How do you get a protein to grip a surface that is part grease and part acid? The site in question, on a gammaproteobacterial mRNA interferase, is a helix and nearby loops where leucines and a methionine lie among glutamates and aspartates. A binder has to cover the nonpolar side chains without leaving the charges stranded.

Here is the target: MAYKRGGIYLANFNPSKGTEAGKIRPCVVMQSDLLNEAGHPSTTVLPLTTQLIDDAAPLRYRINSRDNLKTDSDIMLDQTRTIDNQRIKGNILTSLSNAEIIEVEMLWQTVLGFD

And here is our starting nanobody: QVQLQESGGGLVQAGGSLRLSCAASGSSRSINIAGWYRQAPGKQRELVAAITSRGRAYYANSVKGRFTISRDNAANTVYLQMNSLKPEDTAVYYCNVFYRSSSAYLRRYWGQGTQVTVSS

Here is the predicted structure of the unmutated complex.
Amino acid sequence: MAYKRGGIYLANFNPSKGTEAGKIRPCVVMQSDLLNEAGHPSTTVLPLTTQLIDDAAPLRYRINSRDNLKTDSDIMLDQTRTIDNQRIKGNILTSLSNAEIIEVEMLWQTVLGFD
Amino acid sequence: QVQLQESGGGLVQAGGSLRLSCAASGSSRSINIAGWYRQAPGKQRELVAAITSRGRAYYANSVKGRFTISRDNAANTVYLQMNSLKPEDTAVYYCNVFYRSSSAYLRRYWGQGTQVTVSS
């Protein structure tokens, strides 16, 4: 299965430990499409939450509901996970626009200490 | 309080150039992430260009190759050089900066906007 960078899919994050995000929730694929197209068996993702926190950059990036993402959500930039592809279920819910991918990247680099 | 002073907008013929400046004051910290957004009449605001604290630049596809973002960290100033301007670049351009507000958070600030009008 070839997931697309910037695509938002449901994934099962259970079981979780401590402060890790659990549950079945949407996540955005941030892994390079080079790896995705080559069939890499795991995928690096950022989970979404509907427990919104305003003004929480760079830890949160707000996206509004659209397509099959039914509720306004925050991308949790401090909850990076690499997950087995079997955890990702169903069809794409929506995709980030090119502009949104850029904004997520800039904030994510700050969280990861690359800026 | 953080203050952003934009300048450099105006009326220009298609094919012309403008340089926008955004000077930030009112904070003892340097700008972290900075960028330019624009909003044309009847459209939503869109990202035009952004630059990280280490100088990595990003551009919207519609302006790539024509616009250049840069920054002077000592002057807390961000620039947008706009070349080969087209009528579709007509918009109000807004400076946007992030400052670090704590160890974990950045705070976003917006300029008041500067009009760029490109005549055909």

Numbering runs sequentially along each chain, not by an antibody scheme. Every structure and every change in binding you will hear about is predicted, not measured. Mutations are always in the binder, and each variant is built on and compared with the best design so far, which I call the template.

We begin with I33Y and Y105L. Ile33, in CDR1, rests on the target's Met106, while Tyr105, in CDR3, covers target Ala56 and Leu59. The variant is annotated as affinity-preserving in the prediction, so the template stays. Tyr33 adds contact with target Glu103, and the binder's Arg108 pairs with that glutamate, but Leu105 no longer reaches Leu59. Gains and losses may cancel.

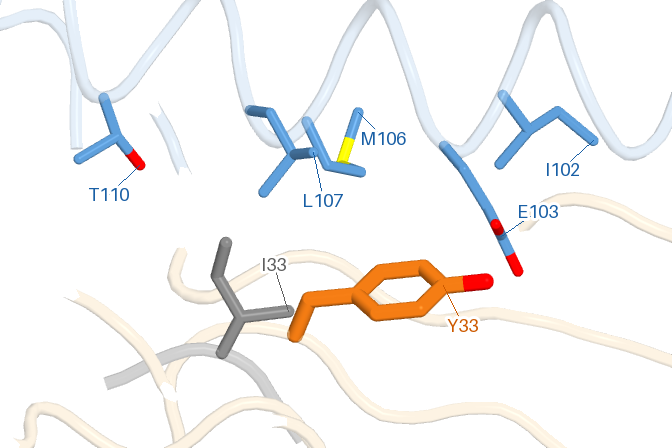
I33Y near target Glu103 and Met106, with the old side chain gray, the new one orange and target residues blue. In every panel, a dashed line is a polar contact in that particular model; the discussion ignores those that don't recur across predictions.

Now take Y58D with Y59P, in CDR2. Tyr58 lies against target Ile102, which Tyr59 only grazes. This variant is predicted to bind less strongly than the template. Asp58 puts a negative charge beside target Glu105, and Pro59 makes no lasting contact. Repulsion is a plausible cause, though proline could also strain the backbone.

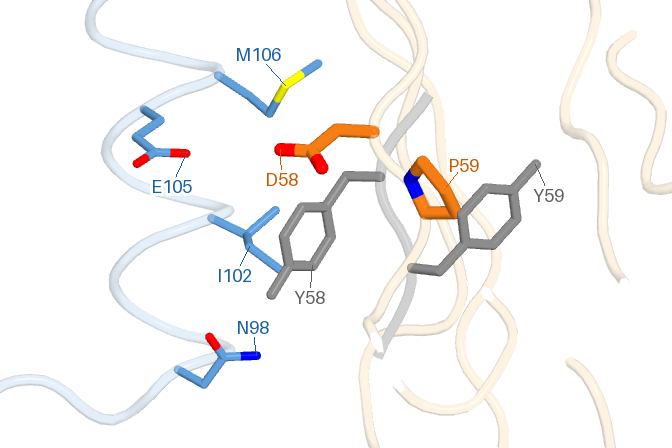
Y58D and Y59P near target Ile102 and Glu105.

Y58F revisits that tyrosine on Ile102, together with R100I, where the CDR3 arginine brushes target Thr110. Relative to the template, the pair makes the predicted interaction far weaker. No reliable binding arrangement emerges. A hydroxyl and a positive charge both vanish beside an acidic surface, and either loss could matter.

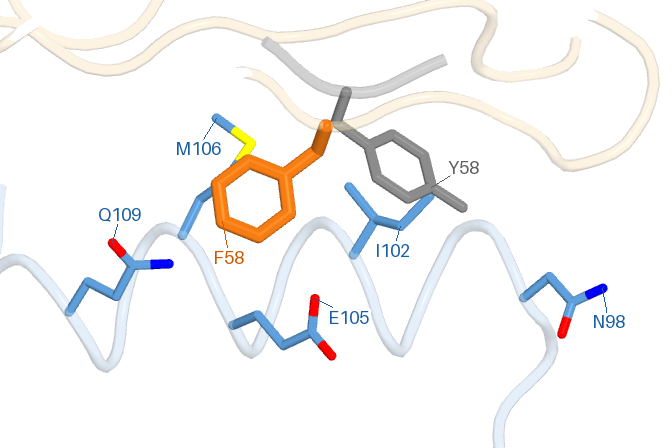
Y58F near target Ile102, Glu105 and Met106.

Next come I33W and Y105L, replacing the residues on target Met106 and on target Ala56 and Leu59, respectively. Taken together, they appear binding-neutral in the model. Trp33 still meets Met106, where the binder's Thr52 takes over from Ala50, and Leu105 keeps only Ala56. Position 33 seems to have room for large rings.

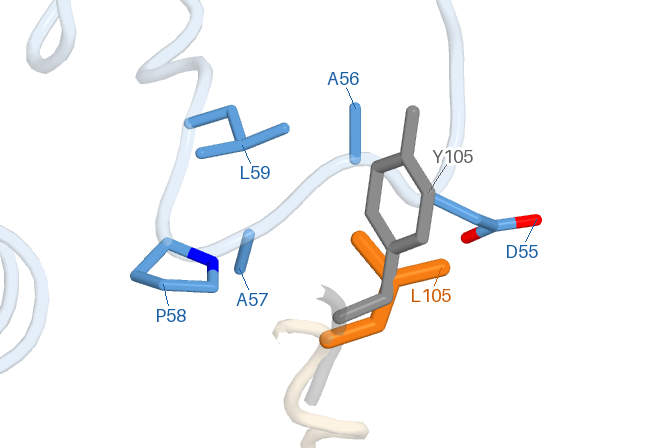
Y105L near target Ala56 and Leu59.

Consider L106V. The binder's Leu106, in CDR3, sits on target Pro58 and forms a backbone-to-backbone hydrogen bond with target Ala57. The prediction marks this variant as sharply affinity-lowering, and it cannot be placed on the target with confidence. Valine is shorter and branches next to the backbone, so it may spoil both the packing and the hydrogen-bond geometry.

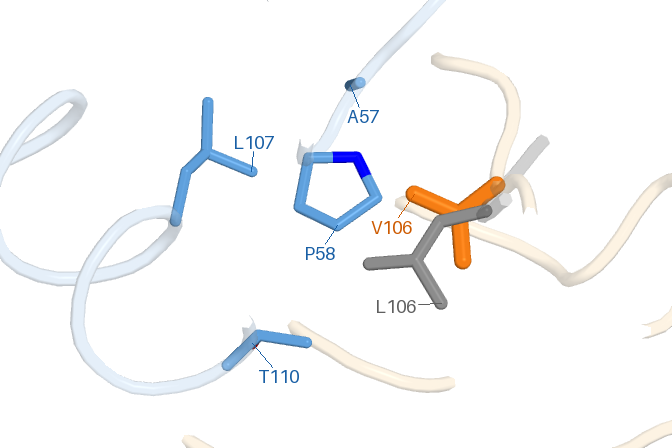
L106V near target Ala57 and Pro58.

Y105R with L106N changes both CDR3 neighbors that cover the target loop from Ala56 to Leu59. The variant is expected to bind far less strongly than the template. Again the placement is uncertain. Two polar side chains probably suit this nonpolar patch poorly, but we cannot divide the blame.

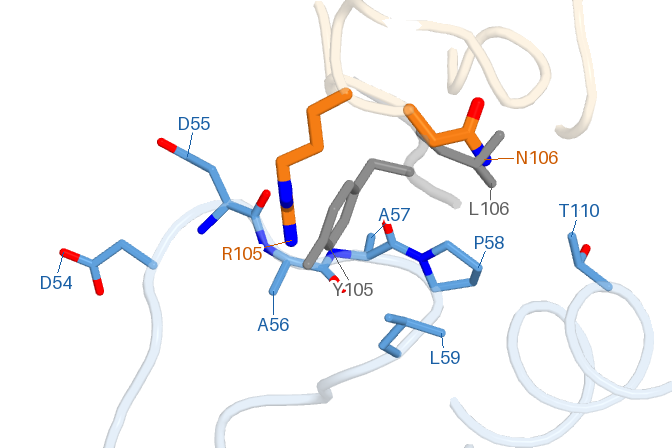
Y105R and L106N, laid onto the earlier design's pose, near target Ala56, Pro58 and Leu59.

Then we have R54Y and F98D. Arg54, in CDR2, leans on target Asp115 and hydrogen-bonds to its backbone, while Phe98, in CDR3, lightly touches target Ala57 and Leu107. These mutations make the computed interaction much weaker, with no dependable pose. Removing a positive charge near an aspartate could be costly, as could setting an acid beside a leucine.

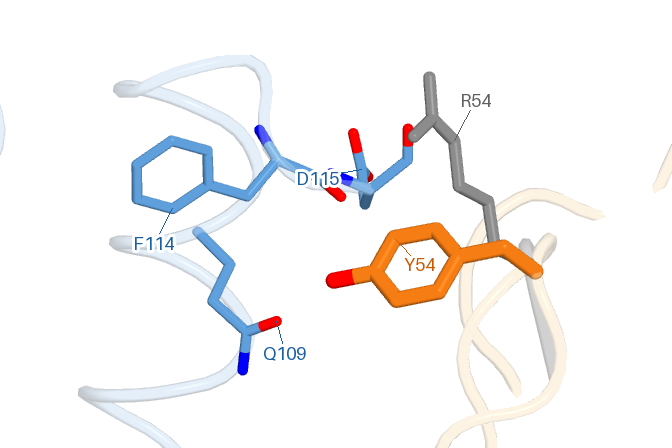
R54Y, laid onto the earlier design's pose, near target Phe114 and Asp115.

What about A104V? This CDR3 alanine just skims target Ala57, Pro58 and Leu59. Taken on its own, the mutation appears to favor binding in the model, and it enters the template. Val104 now packs against Leu59. Its two extra carbons likely turn a glancing touch into a real hydrophobic contact.

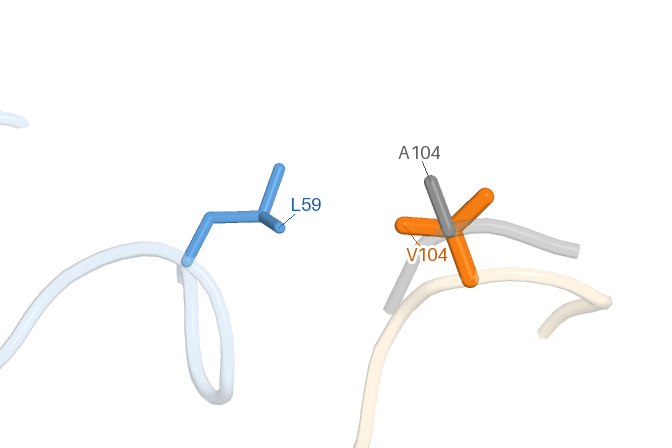
A104V near target Leu59.

L106Y returns to the leucine that holds target Ala57 and Pro58. This variant is annotated as lowering predicted affinity. Tyr106 keeps the backbone hydrogen bond but packs on Ala57 instead of Pro58. The binder's Arg107 gains a salt bridge to target Asp55, while its Arg54 and Arg100 lose their links to target Phe114 and Asp115, respectively. The bulky ring may shift the whole fit.

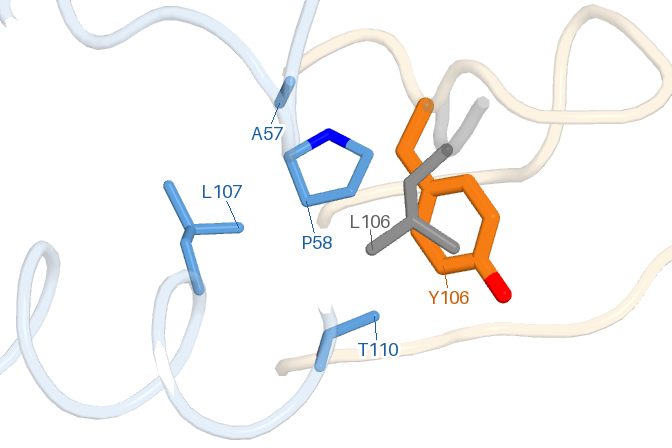
L106Y near target Ala57 and Pro58.

Now A57E and F98M. The binder's own Ala57, in CDR2, has no persistent target contact, and Phe98 by now rests on target Leu107. The variant is predicted to bind more strongly, and both mutations are carried forward. Met98 stays on Leu107, Glu57 finds no steady partner, and two contacts elsewhere disappear. Flexible methionine might fit better, but the contacts do not explain the gain.

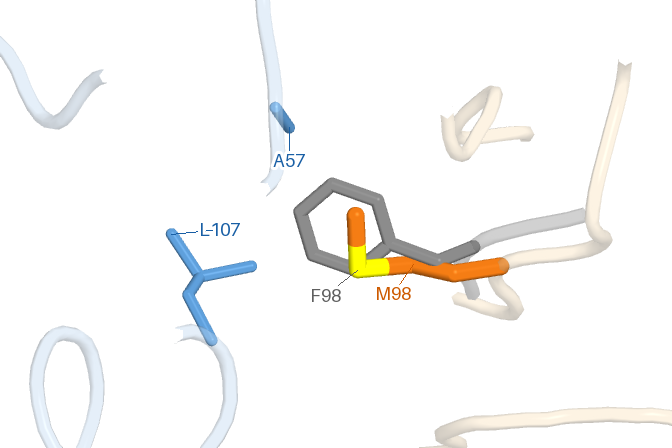
F98M near target Ala57 and Leu107.

S30G and S103P replace serines in CDR1 and CDR3, neither in steady contact with the target. Relative to the template, they make the modelled interaction stronger, so we keep both. The new residues make no steady contact either. Glycine permits unusual backbone angles and proline restricts them, so loop shape is a possible explanation, though neither can be credited alone.

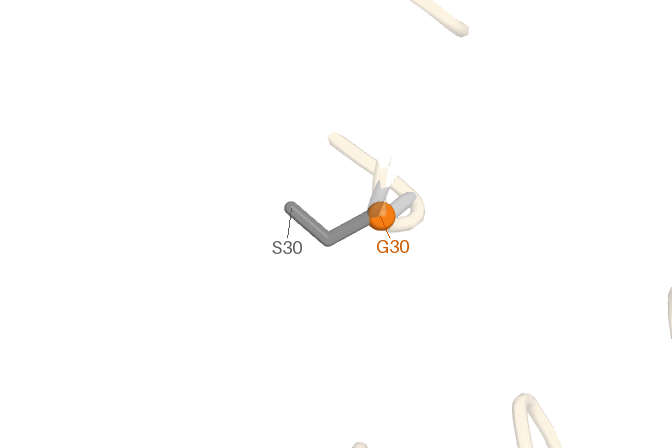
S30G, with no target residue close enough to be drawn.

Take Y58P with L106S. In this template, Tyr58 spans target Ile102, Glu105 and Met106 and hydrogen-bonds to Glu105, while Leu106 reaches target Thr110 as well as Ala57 and Pro58. Together, the mutations appear to disfavor binding heavily in the prediction. No convincing complex forms, presumably because two substantial packing side chains are gone.

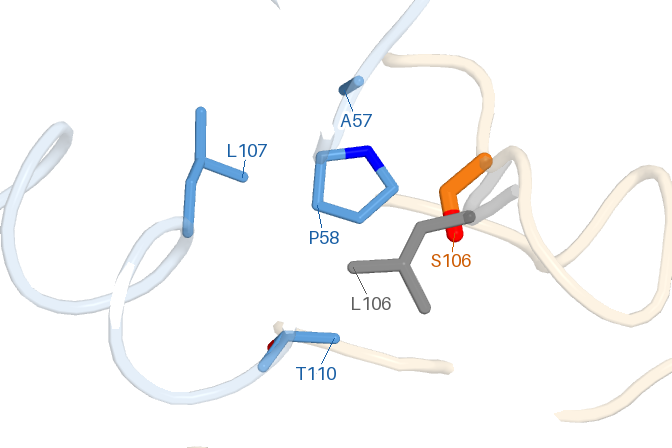
L106S near target Ala57, Pro58 and Thr110.

R29E reverses a charge in CDR1, where the arginine has no regular target partner. It is annotated as preserving predicted affinity, and the template stands. Glu29 also stays clear, so its charge probably lies too far away to matter.

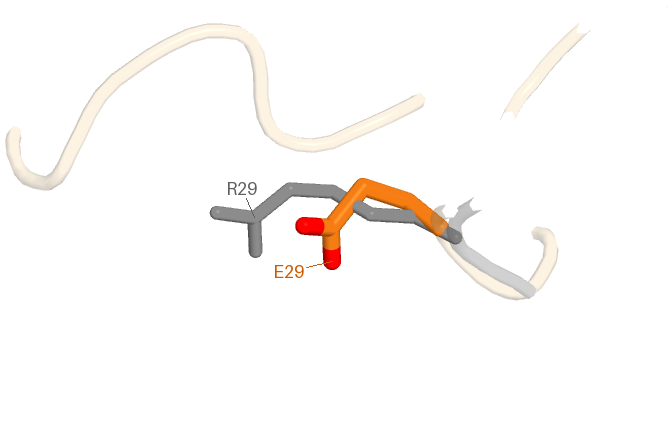
R29E, with no target residue close enough to be drawn.

S102T alters a CDR3 serine that has no lasting contact. The variant is expected to bind about as strongly as the template, and we leave it aside. Threonine's added methyl apparently finds nothing on the target to cover.

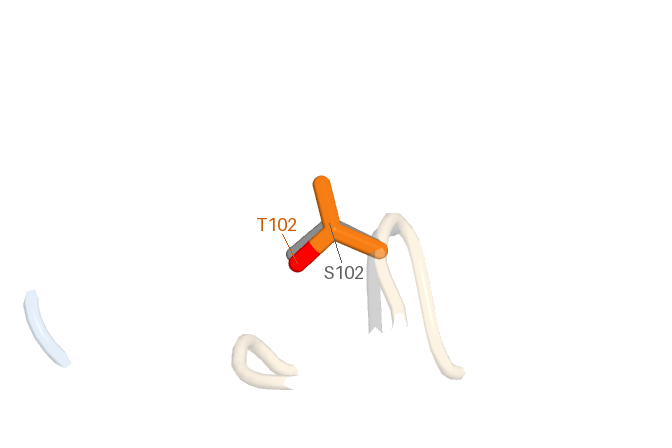
S102T, with no target residue close enough to be drawn.

Next are S53N and L106N. Ser53, in CDR2, grazes target Asp115, and Leu106 holds target Ala57, Pro58 and Thr110. The pair makes the predicted interaction far weaker and leaves the pose unresolved. I suspect the loss of leucine, given the single mutations at that position, although Asn53 may contribute.

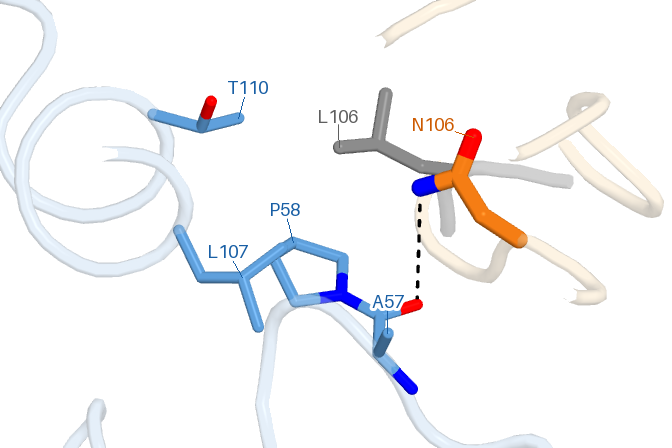
L106N near target Ala57, Pro58 and Thr110.

Consider T52Y with R108G. Thr52, in CDR2, touches target Gln109, and Arg108, in CDR3, forms a salt bridge with target Glu103. In combination, they appear to disfavor binding strongly in the model. Tyr52 reaches target Met106 as well as Gln109, but the binder's Tyr58 stops packing on target Glu105 and Met106, and Gly108 cannot make the bridge. Crowding and the lost charge pair could both contribute.

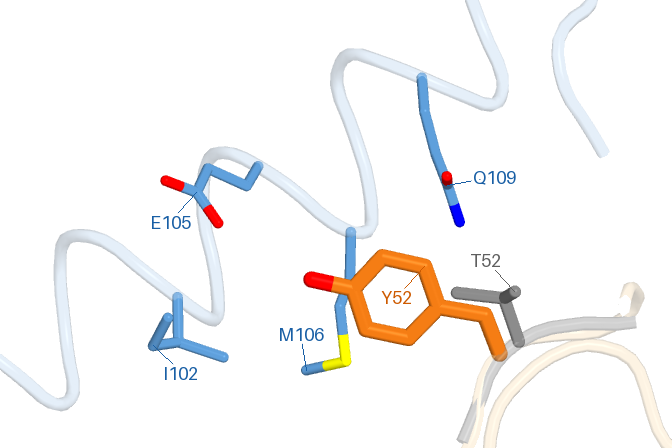
T52Y near target Met106 and Gln109.

I33D and Y59D replace the isoleucine on target Met106 and a tyrosine that brushes target Asn98 and Ile102. This variant is annotated as affinity-lowering in the prediction. Both aspartates keep those contacts, and the binder's Asn61 gains a hold on Asn98. However, its Asn32 loses a hydrogen bond to target Asp115, and its Arg108 loses target Glu103. Extra negative charge likely suits this acidic face badly.

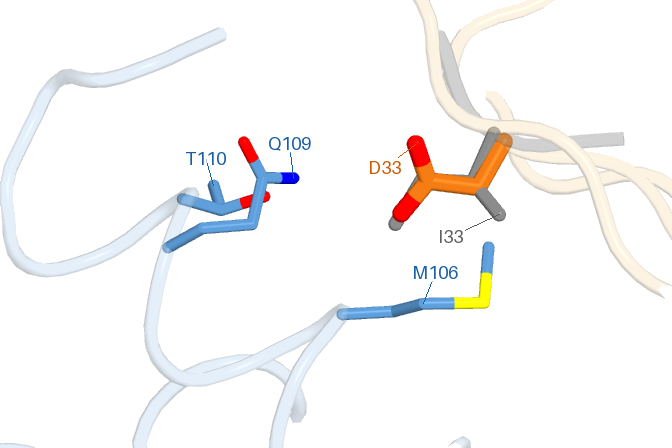
I33D near target Met106, Gln109 and Thr110.

The best design overall therefore carries S30G, A57E, F98M, S103P and A104V. It is predicted to bind far better than the start, with a confidently modelled interface.

Here is its sequence: QVQLQESGGGLVQAGGSLRLSCAASGSSRGINIAGWYRQAPGKQRELVAAITSRGREYYANSVKGRFTISRDNAANTVYLQMNSLKPEDTAVYYCNVMYRSSPVYLRRYWGQGTQVTVSS

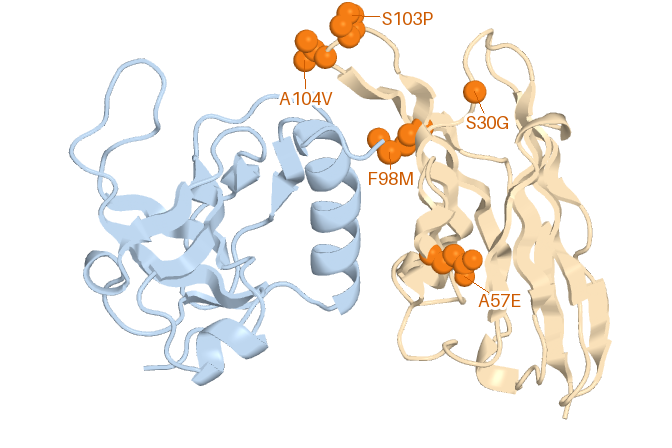
The final complex, target pale blue and binder pale orange, with side chains that differ from the start as orange spheres.

So what does this target want? Along its Ala56 to Leu59 loop, the predictions favor hydrophobic side chains of the right size: valine at binder position 104, and leucine at 106 with its backbone hydrogen bond. Every variant replacing that leucine fares worse. Tyr105 adds cover but seems more negotiable.

On the helix, they favor nonpolar cover, with binder Ile33 on target Met106, binder Met98 on target Leu107, and binder Tyr58 across target Ile102, Glu105 and Met106. Around these, the binder offers the target's acids polar and positive partners: Tyr37 and Arg108 for Glu103, Arg56 for Glu105, and Asn32, Arg54 and Arg100 for Asp115. The evidence for these roles comes from modelled contacts and paired mutations, so hold it more loosely.

The predictions favor keeping those arginines, avoiding new acids that face the helix, and keeping polar replacements off the hydrophobic patches. They also suggest exploring loop positions that make no contact, where a change may still help.